Recognition of a phycobilisome linker polypeptide by a helical minibinder

A surface built from a helix and neighbouring strands poses a mixed chemical problem: a partner must cover nonpolar side chains while accommodating the charges, amides and backbone groups among them. The target here, the 7.8 kDa allophycocyanin-associated core linker polypeptide of the Synechocystis sp. phycobilisome, presents such a surface to a 94-residue minibinder. All structures and binding outcomes described here are computed, not measured.

Target sequence: MRMFRITACVPSQTRIRTQRELQNTYFTKLVPYDNSFREQQRIMKMGGKIVKVELATGRPGTNAGLA

Starting binder: SEDIALIVPIIYRLAAENPSPLIRRAARYVAESSEEEVTRVFERIAREDPELMRELARLAREVAEDESSFERNRERIRRAMERFPEKILAAINQ

Structure prediction before any mutation:
Amino acid sequence: MRMFRITACVPSQTRIRTQRELQNTYFTKLVPYDNSFREQQRIMKMGGKIVKVELATGRPGTNAGLA
Amino acid sequence: SEDIALIVPIIYRLAAENPSPLIRRAARYVAESSEEEVTRVFERIAREDPELMRELARLAREVAEDESSFERNRERIRRAMERFPEKILAAINQ
Repeated sequence: MRMFRITACVPSQTRIRTQRELQNTYFTKLVPYDNSFREQQRIMKMGGKIVKVELATGRPGTNAGLA
Repeated sequence: SEDIALIVPIIYRLAAENPSPLIRRAARYVAESSEEEVTRVFERIAREDPELMRELARLAREVAEDESSFERNRERIRRAMERFPEKILAAINQ
């Protein structure tokens, strides 16, 4: 099964402290080829940014996103 | 198809860096349209301008296999992407 490795960043907001700053969370996610288009759309709809997309050799469901 | 999966991230990445209205419209279209509709549009462009689609697919695959090639081929990618949004808009309006 062909896998793509998506590296992206999405905005996140922490309001626990006295500052309200938009913060970016970077992550890497391994997705099957068939899901790549919809996953990228989801990221874009959240206001995220696609940093890169790479062809990957890997097992499905491996390479959990550790930012 | 695989070509679409490789080309689409290039559109998104260029839209994030480049303020061109044309590229931003293409990115919005791709982000908001169904995969089936985007596939149909890309297939139409491939029939009407196969050399453009072949070059974009080749460049996009090279980037996916070697990220450093994005900067190495930036001008070729930008040039192709100046033409591609026009093709998308033309295909939608038919």

Initially, binder helix 1 lies across the target's helix and strands. The end of helix 2 meets target Gln41, helix 3 touches target Phe37, and helix 4 reaches target Leu55. Each variant is made from, and compared with, the current lead, meaning the best design so far. All edits are in the binder.

Variant 1. Pro9→His, Ile10→Leu and Ser33→Thr come together. Pro9, in helix 1, rests against target Gln40 and Val53, Ile10 has no lasting target contact, and loop residue Ser33 hydrogen-bonds through its backbone to target Gln41. Predicted binding, given these edits, stays about level, and none is kept. His9 touches only target Val53, while Thr33 retains the backbone bond, which needs no particular side chain.

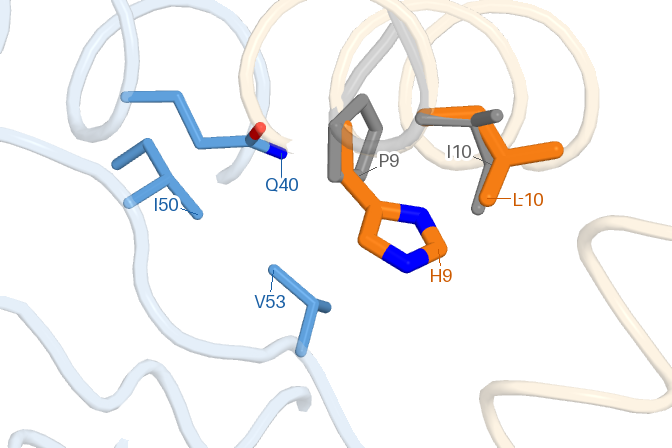
Pro9→His and Ile10→Leu, with old side chains gray, new ones orange, and target Gln40, Ile50 and Val53 blue. In every panel, a dashed line is a polar contact in that particular model; some don't hold up in repeat predictions, and the text doesn't count them.

Variant 2. Tyr12→Trp enlarges a helix 1 ring that lies against target Met44 and Ile50. The edit makes for a worse predicted binder and is set aside. The indole adds target Gln40 and Gln41, but binder Arg13 and Ala16 lose packing along the target strand, suggesting that the bulk comes at its neighbours' expense.

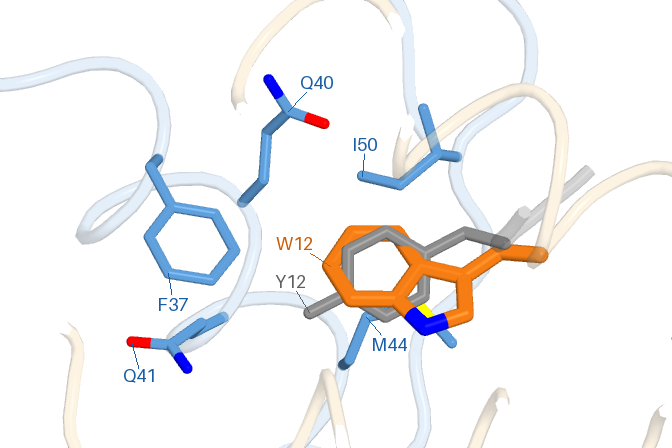
Tyr12→Trp beside target Phe37, Gln40, Gln41, Met44 and Ile50.

Variant 3. Ala5→Thr alters a helix 1 residue touching target Phe4 and Tyr33. With this edit, the modelled association seems to hold, and the current lead stands. Thr5 keeps only Phe4, and binder Glu2 loses its salt bridge to target Arg2. New packing of binder Ile4 against target Phe37 may compensate.

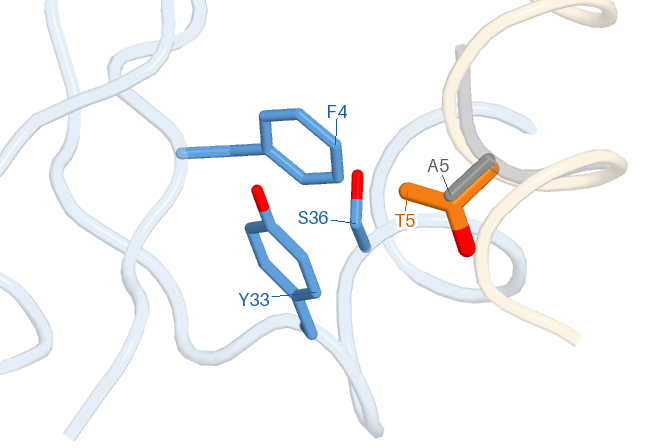
Ala5→Thr beside target Phe4, Tyr33 and Ser36.

Variant 4. Tyr12→Ser removes the ring from target Met44 and Ile50, while Glu67→Asp shortens a helix 5 residue lying against target Lys52. Computed binding drops, and neither edit is kept. Ser12 hydrogen-bonds to the Ile50 backbone but misses Met44, whereas Asp67 still reaches Lys52. Lost nonpolar coverage is a plausible cause, although the edits are not separated.

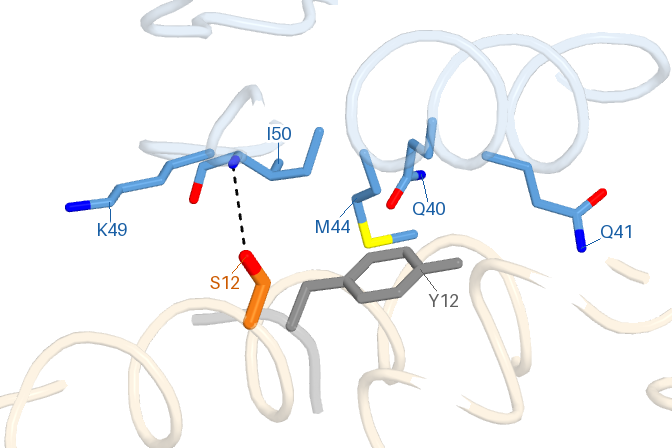
Tyr12→Ser beside target Gln40, Met44, Lys49 and Ile50.

Variant 5. Pro9→Ala replaces the ring that meets target Gln40 and Val53. Against the target, this makes for a better predicted binder, which becomes the current lead. Ala9 still touches Val53, the backbones of binder Ala5 and Ala9 now hydrogen-bond to target Gln40, and binder Ile4 reaches target Phe37. Alanine has the backbone NH that proline lacks, without the bulk of histidine, and so probably lets the glutamine settle against the helix.

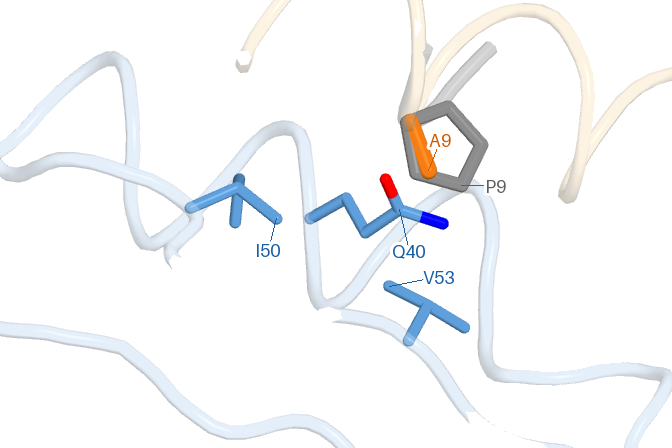
Pro9→Ala beside target Gln40, Ile50 and Val53.

Variant 6. Ala31→Asn, Ser34→Val and Ala64→Trp are combined. Ala31, in helix 2, bonds through its backbone to target Gln41, and loop residue Ser34 grazes target Phe37. Ala64, in helix 4, sits against target Glu54 and Leu55, sharing a backbone-to-backbone hydrogen bond with the latter. The modelled association seems to deteriorate sharply, and the edits are discarded. Asn31 adds target Lys45 and Val34 changes little. Trp64 reaches target Phe4 but forfeits the Leu55 bond, so disturbed backbone pairing may contribute.

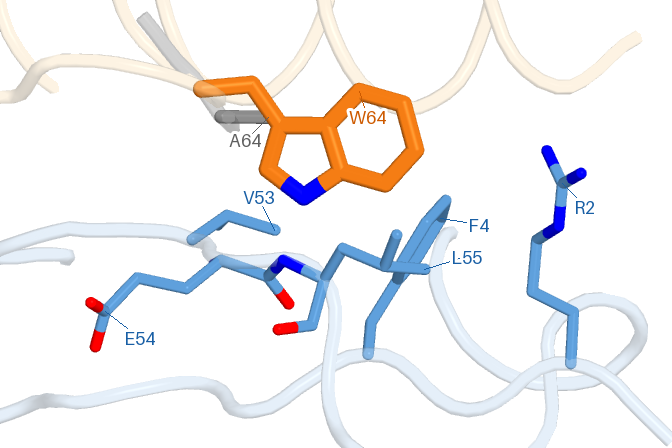
Ala64→Trp beside target Arg2, Phe4, Glu54 and Leu55.

Variant 7. Arg24→Glu reverses a helix 2 charge with no persistent target partner, and Ser33→Ala trims the loop residue bonded to target Gln41. Predicted binding stays about level, leaving the current lead in place. Ala33 keeps the backbone bond, so the serine hydroxyl appears dispensable.

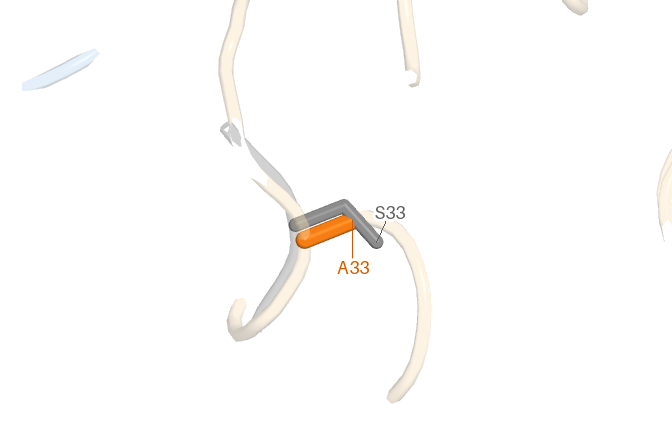
Ser33→Ala, with no target residue near enough to draw.

Variant 8. Tyr12→Phe, Ala31→Gln and Ala64→Glu alter separate patches. Tyr12 now touches target Gln40, Met44 and Ile50, Ala31 bonds to target Gln41, and Ala64 pairs with target Leu55. The edits make for a far worse predicted binder and are dropped. Phe12 keeps the ring's partners and Gln31 adds target Met44 and Lys45. Glu64 still bonds to Leu55, but no longer backbone to backbone. That change, or an acid placed beside target Glu54, may be costly, though no edit is isolated.

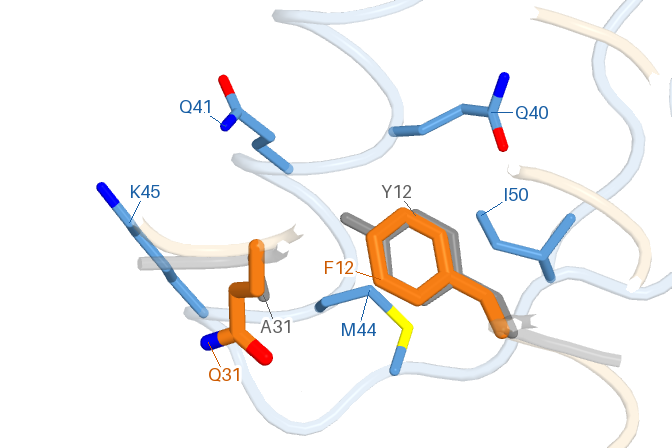
Tyr12→Phe and Ala31→Gln beside target Gln40, Gln41, Met44, Lys45 and Ile50.

Variant 9. Leu59→Glu puts a charge at a helix 4 position that makes no regular contact with the target. The computed association seems to deteriorate, so leucine stays. Glu59 also finds no target partner, and binder Ile4 leaves target Phe37. The leucine may support the binder's own fold.

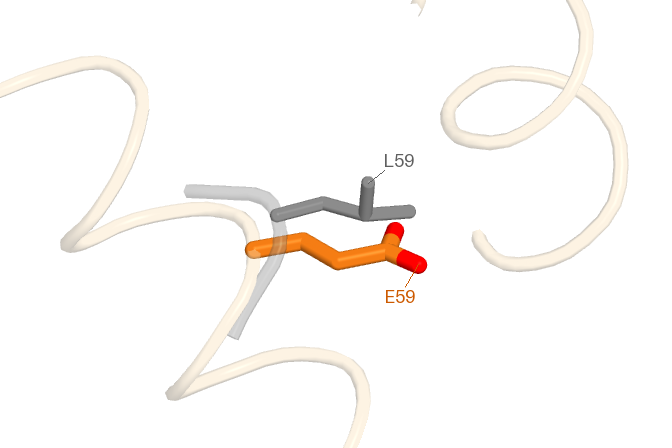
Leu59→Glu, with no target residue within drawing distance.

Variant 10. Ala64→Asn changes the residue seated against target Glu54 and Leu55. Predicted binding, given this edit, drops steeply, and alanine stays. Asn64 touches target Lys52 instead, the backbone pairing disappears, and binder Glu65 loses target Leu55. The larger, polar side chain apparently cannot sit against the strand as alanine does.

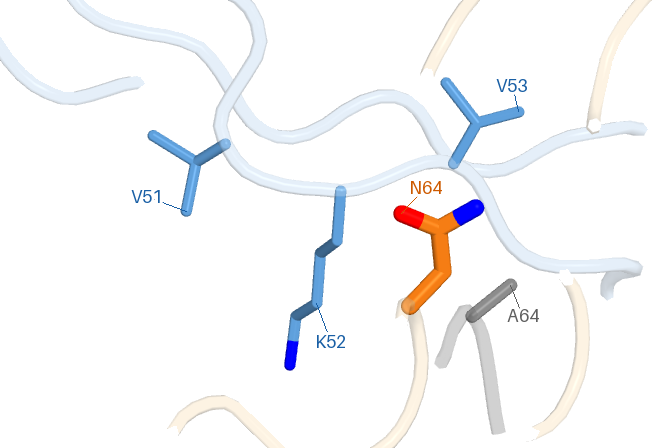
Ala64→Asn, with the old binder laid onto the new pose, beside target Val51, Lys52 and Val53.

Variant 11. Leu22→Pro, at a helix 2 position off the interface, accompanies Ser33→Ala, where the backbone bonds to target Gln41. The pair makes for a worse predicted binder and is rejected. Ala33 keeps its bond, but binder Ile4 and Ala16 lose target Phe37 and Lys49, respectively. Since Ala33 is tolerated in variant 7, distortion of the helix by proline is the likelier cause.

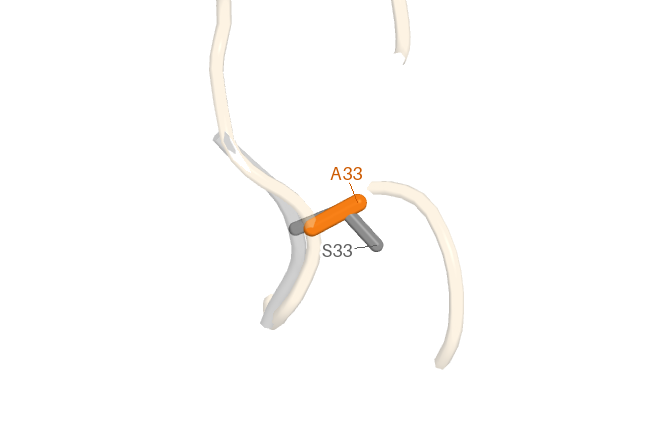
Ser33→Ala, with no target residue close enough to show.

Variant 12. Ser33→Ala is joined by Ile45→Val in helix 3 and Ile92→Val in helix 5. Only the serine steadily engages the target, at Gln41. With these edits, the modelled association seems to improve slightly, and all three enter the current lead. The backbone bond persists and neither valine takes up a target contact, so the contacts do not explain the gain.

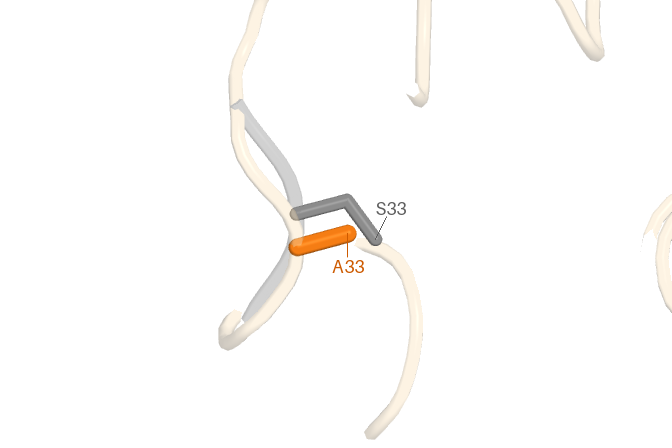
Ser33→Ala, with the target too distant to draw.

Variant 13. Ala9→Pro restores the original residue where alanine bonds to target Gln40 and touches target Val53. Predicted binding drops slightly, and Ala9 remains. Proline touches both residues but loses the hydrogen bond, and binder Tyr12 slips off Gln40. This agrees with the interpretation of variant 5.

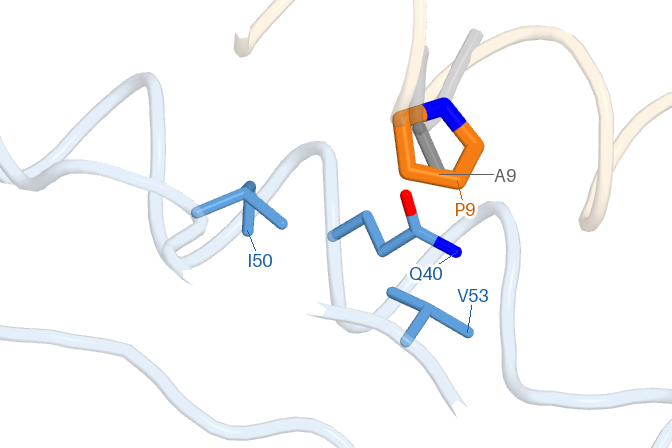
Ala9→Pro beside target Gln40, Ile50 and Val53.

Variant 14. Tyr12→His and Ala31→His change residues that share target Met44 in the current lead. Tyr12 also covers target Gln40 and Ile50, and Ala31 bonds to target Gln41. The edits make for a far worse predicted binder and are not kept. His12 loses Gln40, while His31 adds target Lys45. Polar imidazoles may suit the methionine poorly, but their separate effects are unknown.

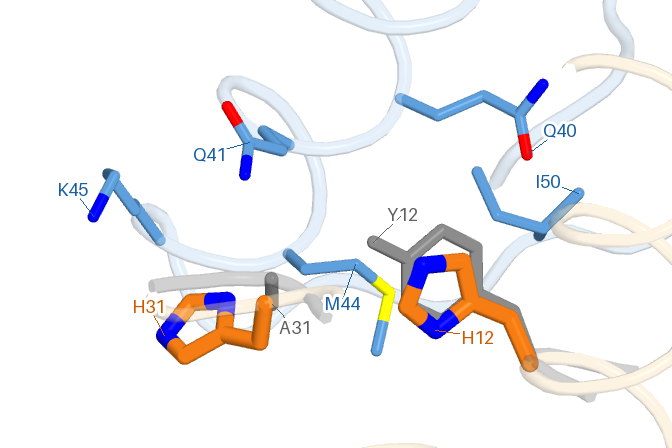
Tyr12→His and Ala31→His beside target Gln40, Gln41, Met44, Lys45 and Ile50.

Variant 15. Ala16→Tyr, Ala31→Leu and Glu35→Trp all add bulk. Ala16, in helix 1, touches target Lys49, and Ala31 meets target Gln41 and Met44. Glu35, in helix 3, lies on target Phe37 and forms a salt bridge with target Arg38. The computed association seems to deteriorate, and the current lead stands. Tyr16 gains Met44 and bonds to the backbone of target Gly48 and Lys49, Leu31 trades Met44 for target Lys45, and Trp35 loses the salt bridge. That loss, or crowding, may outweigh the new bonds.

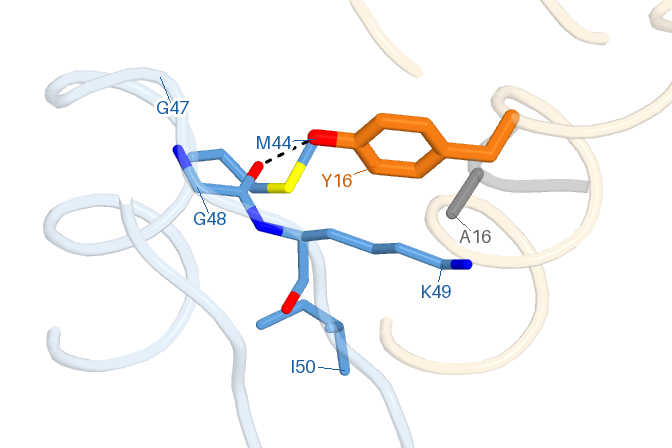
Ala16→Tyr beside target Met44, Gly48 and Lys49.

Variant 16. Tyr12→Lys substitutes a flexible cation for the ring on target Gln40, Met44 and Ile50. Predicted binding drops steeply, and tyrosine stays. The binder cannot be placed reliably, so no new contacts can be read. A charge is probably ill suited to this largely nonpolar patch.

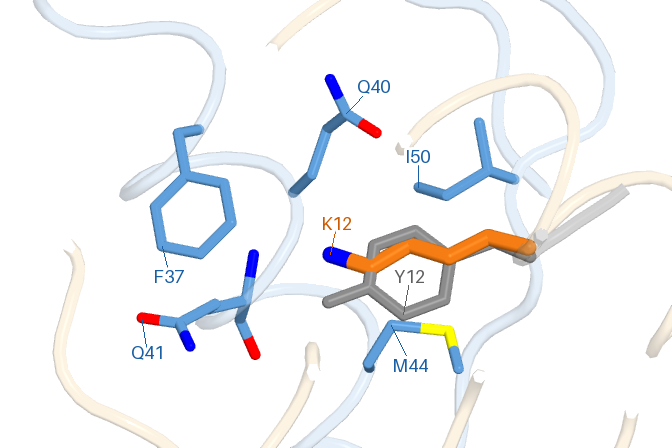
Tyr12→Lys beside target Phe37, Gln40, Met44 and Ile50.

Variant 17. Glu62→Arg in helix 4 comes with Ala80→Val and Ala91→Ile in helix 5, all at positions without stable target contacts. They make for an essentially unchanged binder in the prediction and are not adopted. The new side chains also stay off the target, which may explain the tolerance.

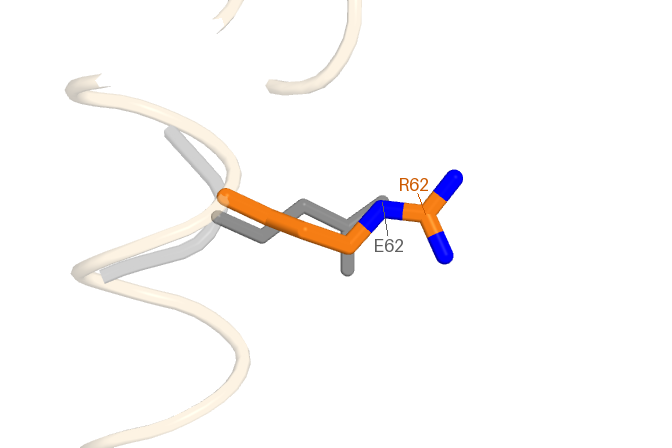
Glu62→Arg, with no target residue near enough to draw.

Variant 18. Ile23→Leu in helix 2 and Glu43→Arg in helix 3 change residues with no sustained hold on the target. With these edits, the modelled association seems to improve, and both join the current lead. The interface contacts are unchanged and offer no explanation. Either edit might help through packing or charge balance within the binder.

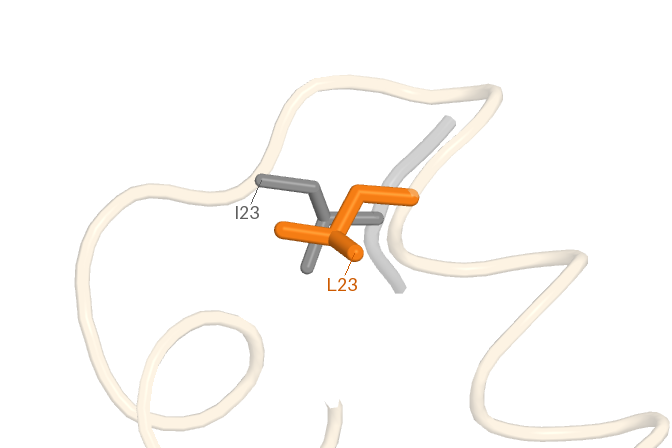
Ile23→Leu, with no target residue close enough to show.

Variant 19. Glu35→Trp replaces the partner of target Phe37 and Arg38, and Ala64→Lys that of target Glu54 and Leu55. Predicted binding, given these edits, drops, and neither is kept. Trp35 retains Phe37 without the salt bridge. Lys64 preserves the backbone pairing and reaches target Phe4, but brings its positive charge near target Arg2, while binder Glu65 loses Leu55. Poorer electrostatics at either site could be responsible.

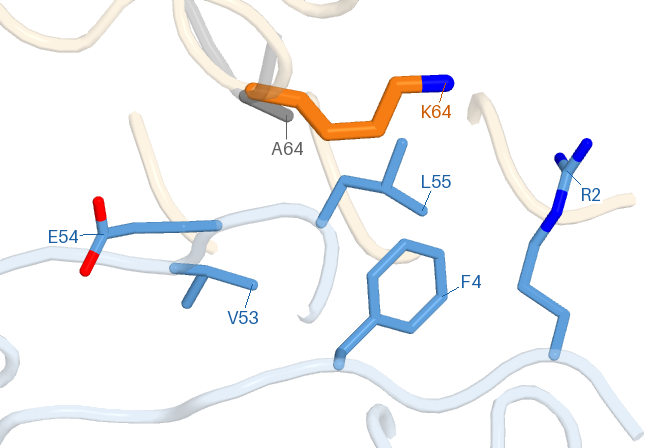
Ala64→Lys beside target Arg2, Phe4, Glu54 and Leu55.

The best design overall is variant 18, which carries Pro9→Ala, Ile23→Leu, Ser33→Ala, Glu43→Arg, Ile45→Val and Ile92→Val. It is predicted to bind far better than the starting design, and its interface is modelled with confidence.

Final binder: SEDIALIVAIIYRLAAENPSPLLRRAARYVAEASEEEVTRVFRRVAREDPELMRELARLAREVAEDESSFERNRERIRRAMERFPEKILAAVNQ

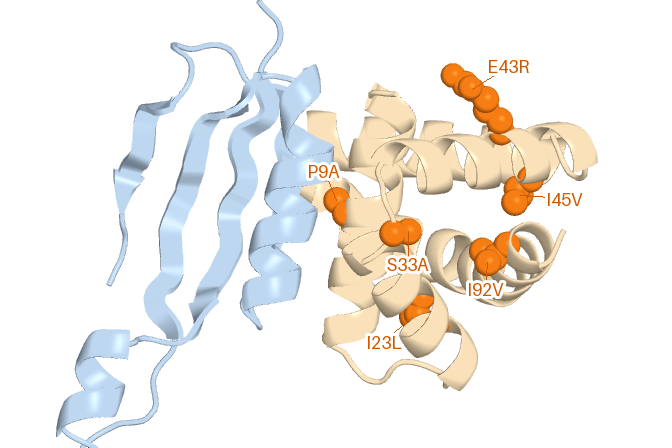
The final complex, with the target pale blue, the binder pale orange, and side chains that differ from the start as orange spheres.

The predictions favor an interface carried by binder helix 1. Position 9 does best with alanine, which touches target Val53 and leaves the backbone open to target Gln40. Position 12 does best with tyrosine over target Met44 and Ile50. Tryptophan and lysine each fare worse there alone, while serine, histidine and phenylalanine appear only in unfavorable combinations. In the final model, binder Ile4, Ala5, Val8 and Val38 give target Phe37 an aliphatic cover, binder Leu6 meets target Phe4, and binder Arg13 bonds to the backbone of target Val51.

Around this core, the predictions favor small residues where the backbone makes the bond. The clearest case is binder Ala64 against target Leu55: every variant with a larger residue there fares worse and loses the neighbouring Glu65 contact. Binder Val30, Ala31 and Ala33 offer their backbones to target Gln41, although enlargement at position 31 is never tested alone. Acids at binder positions 2 and 35 complement target Arg2 and Arg38. Edits away from the interface can help, but a charge in place of binder Leu59, and probably a proline at position 22, are best avoided, as is bulk that adds contacts by displacing existing ones.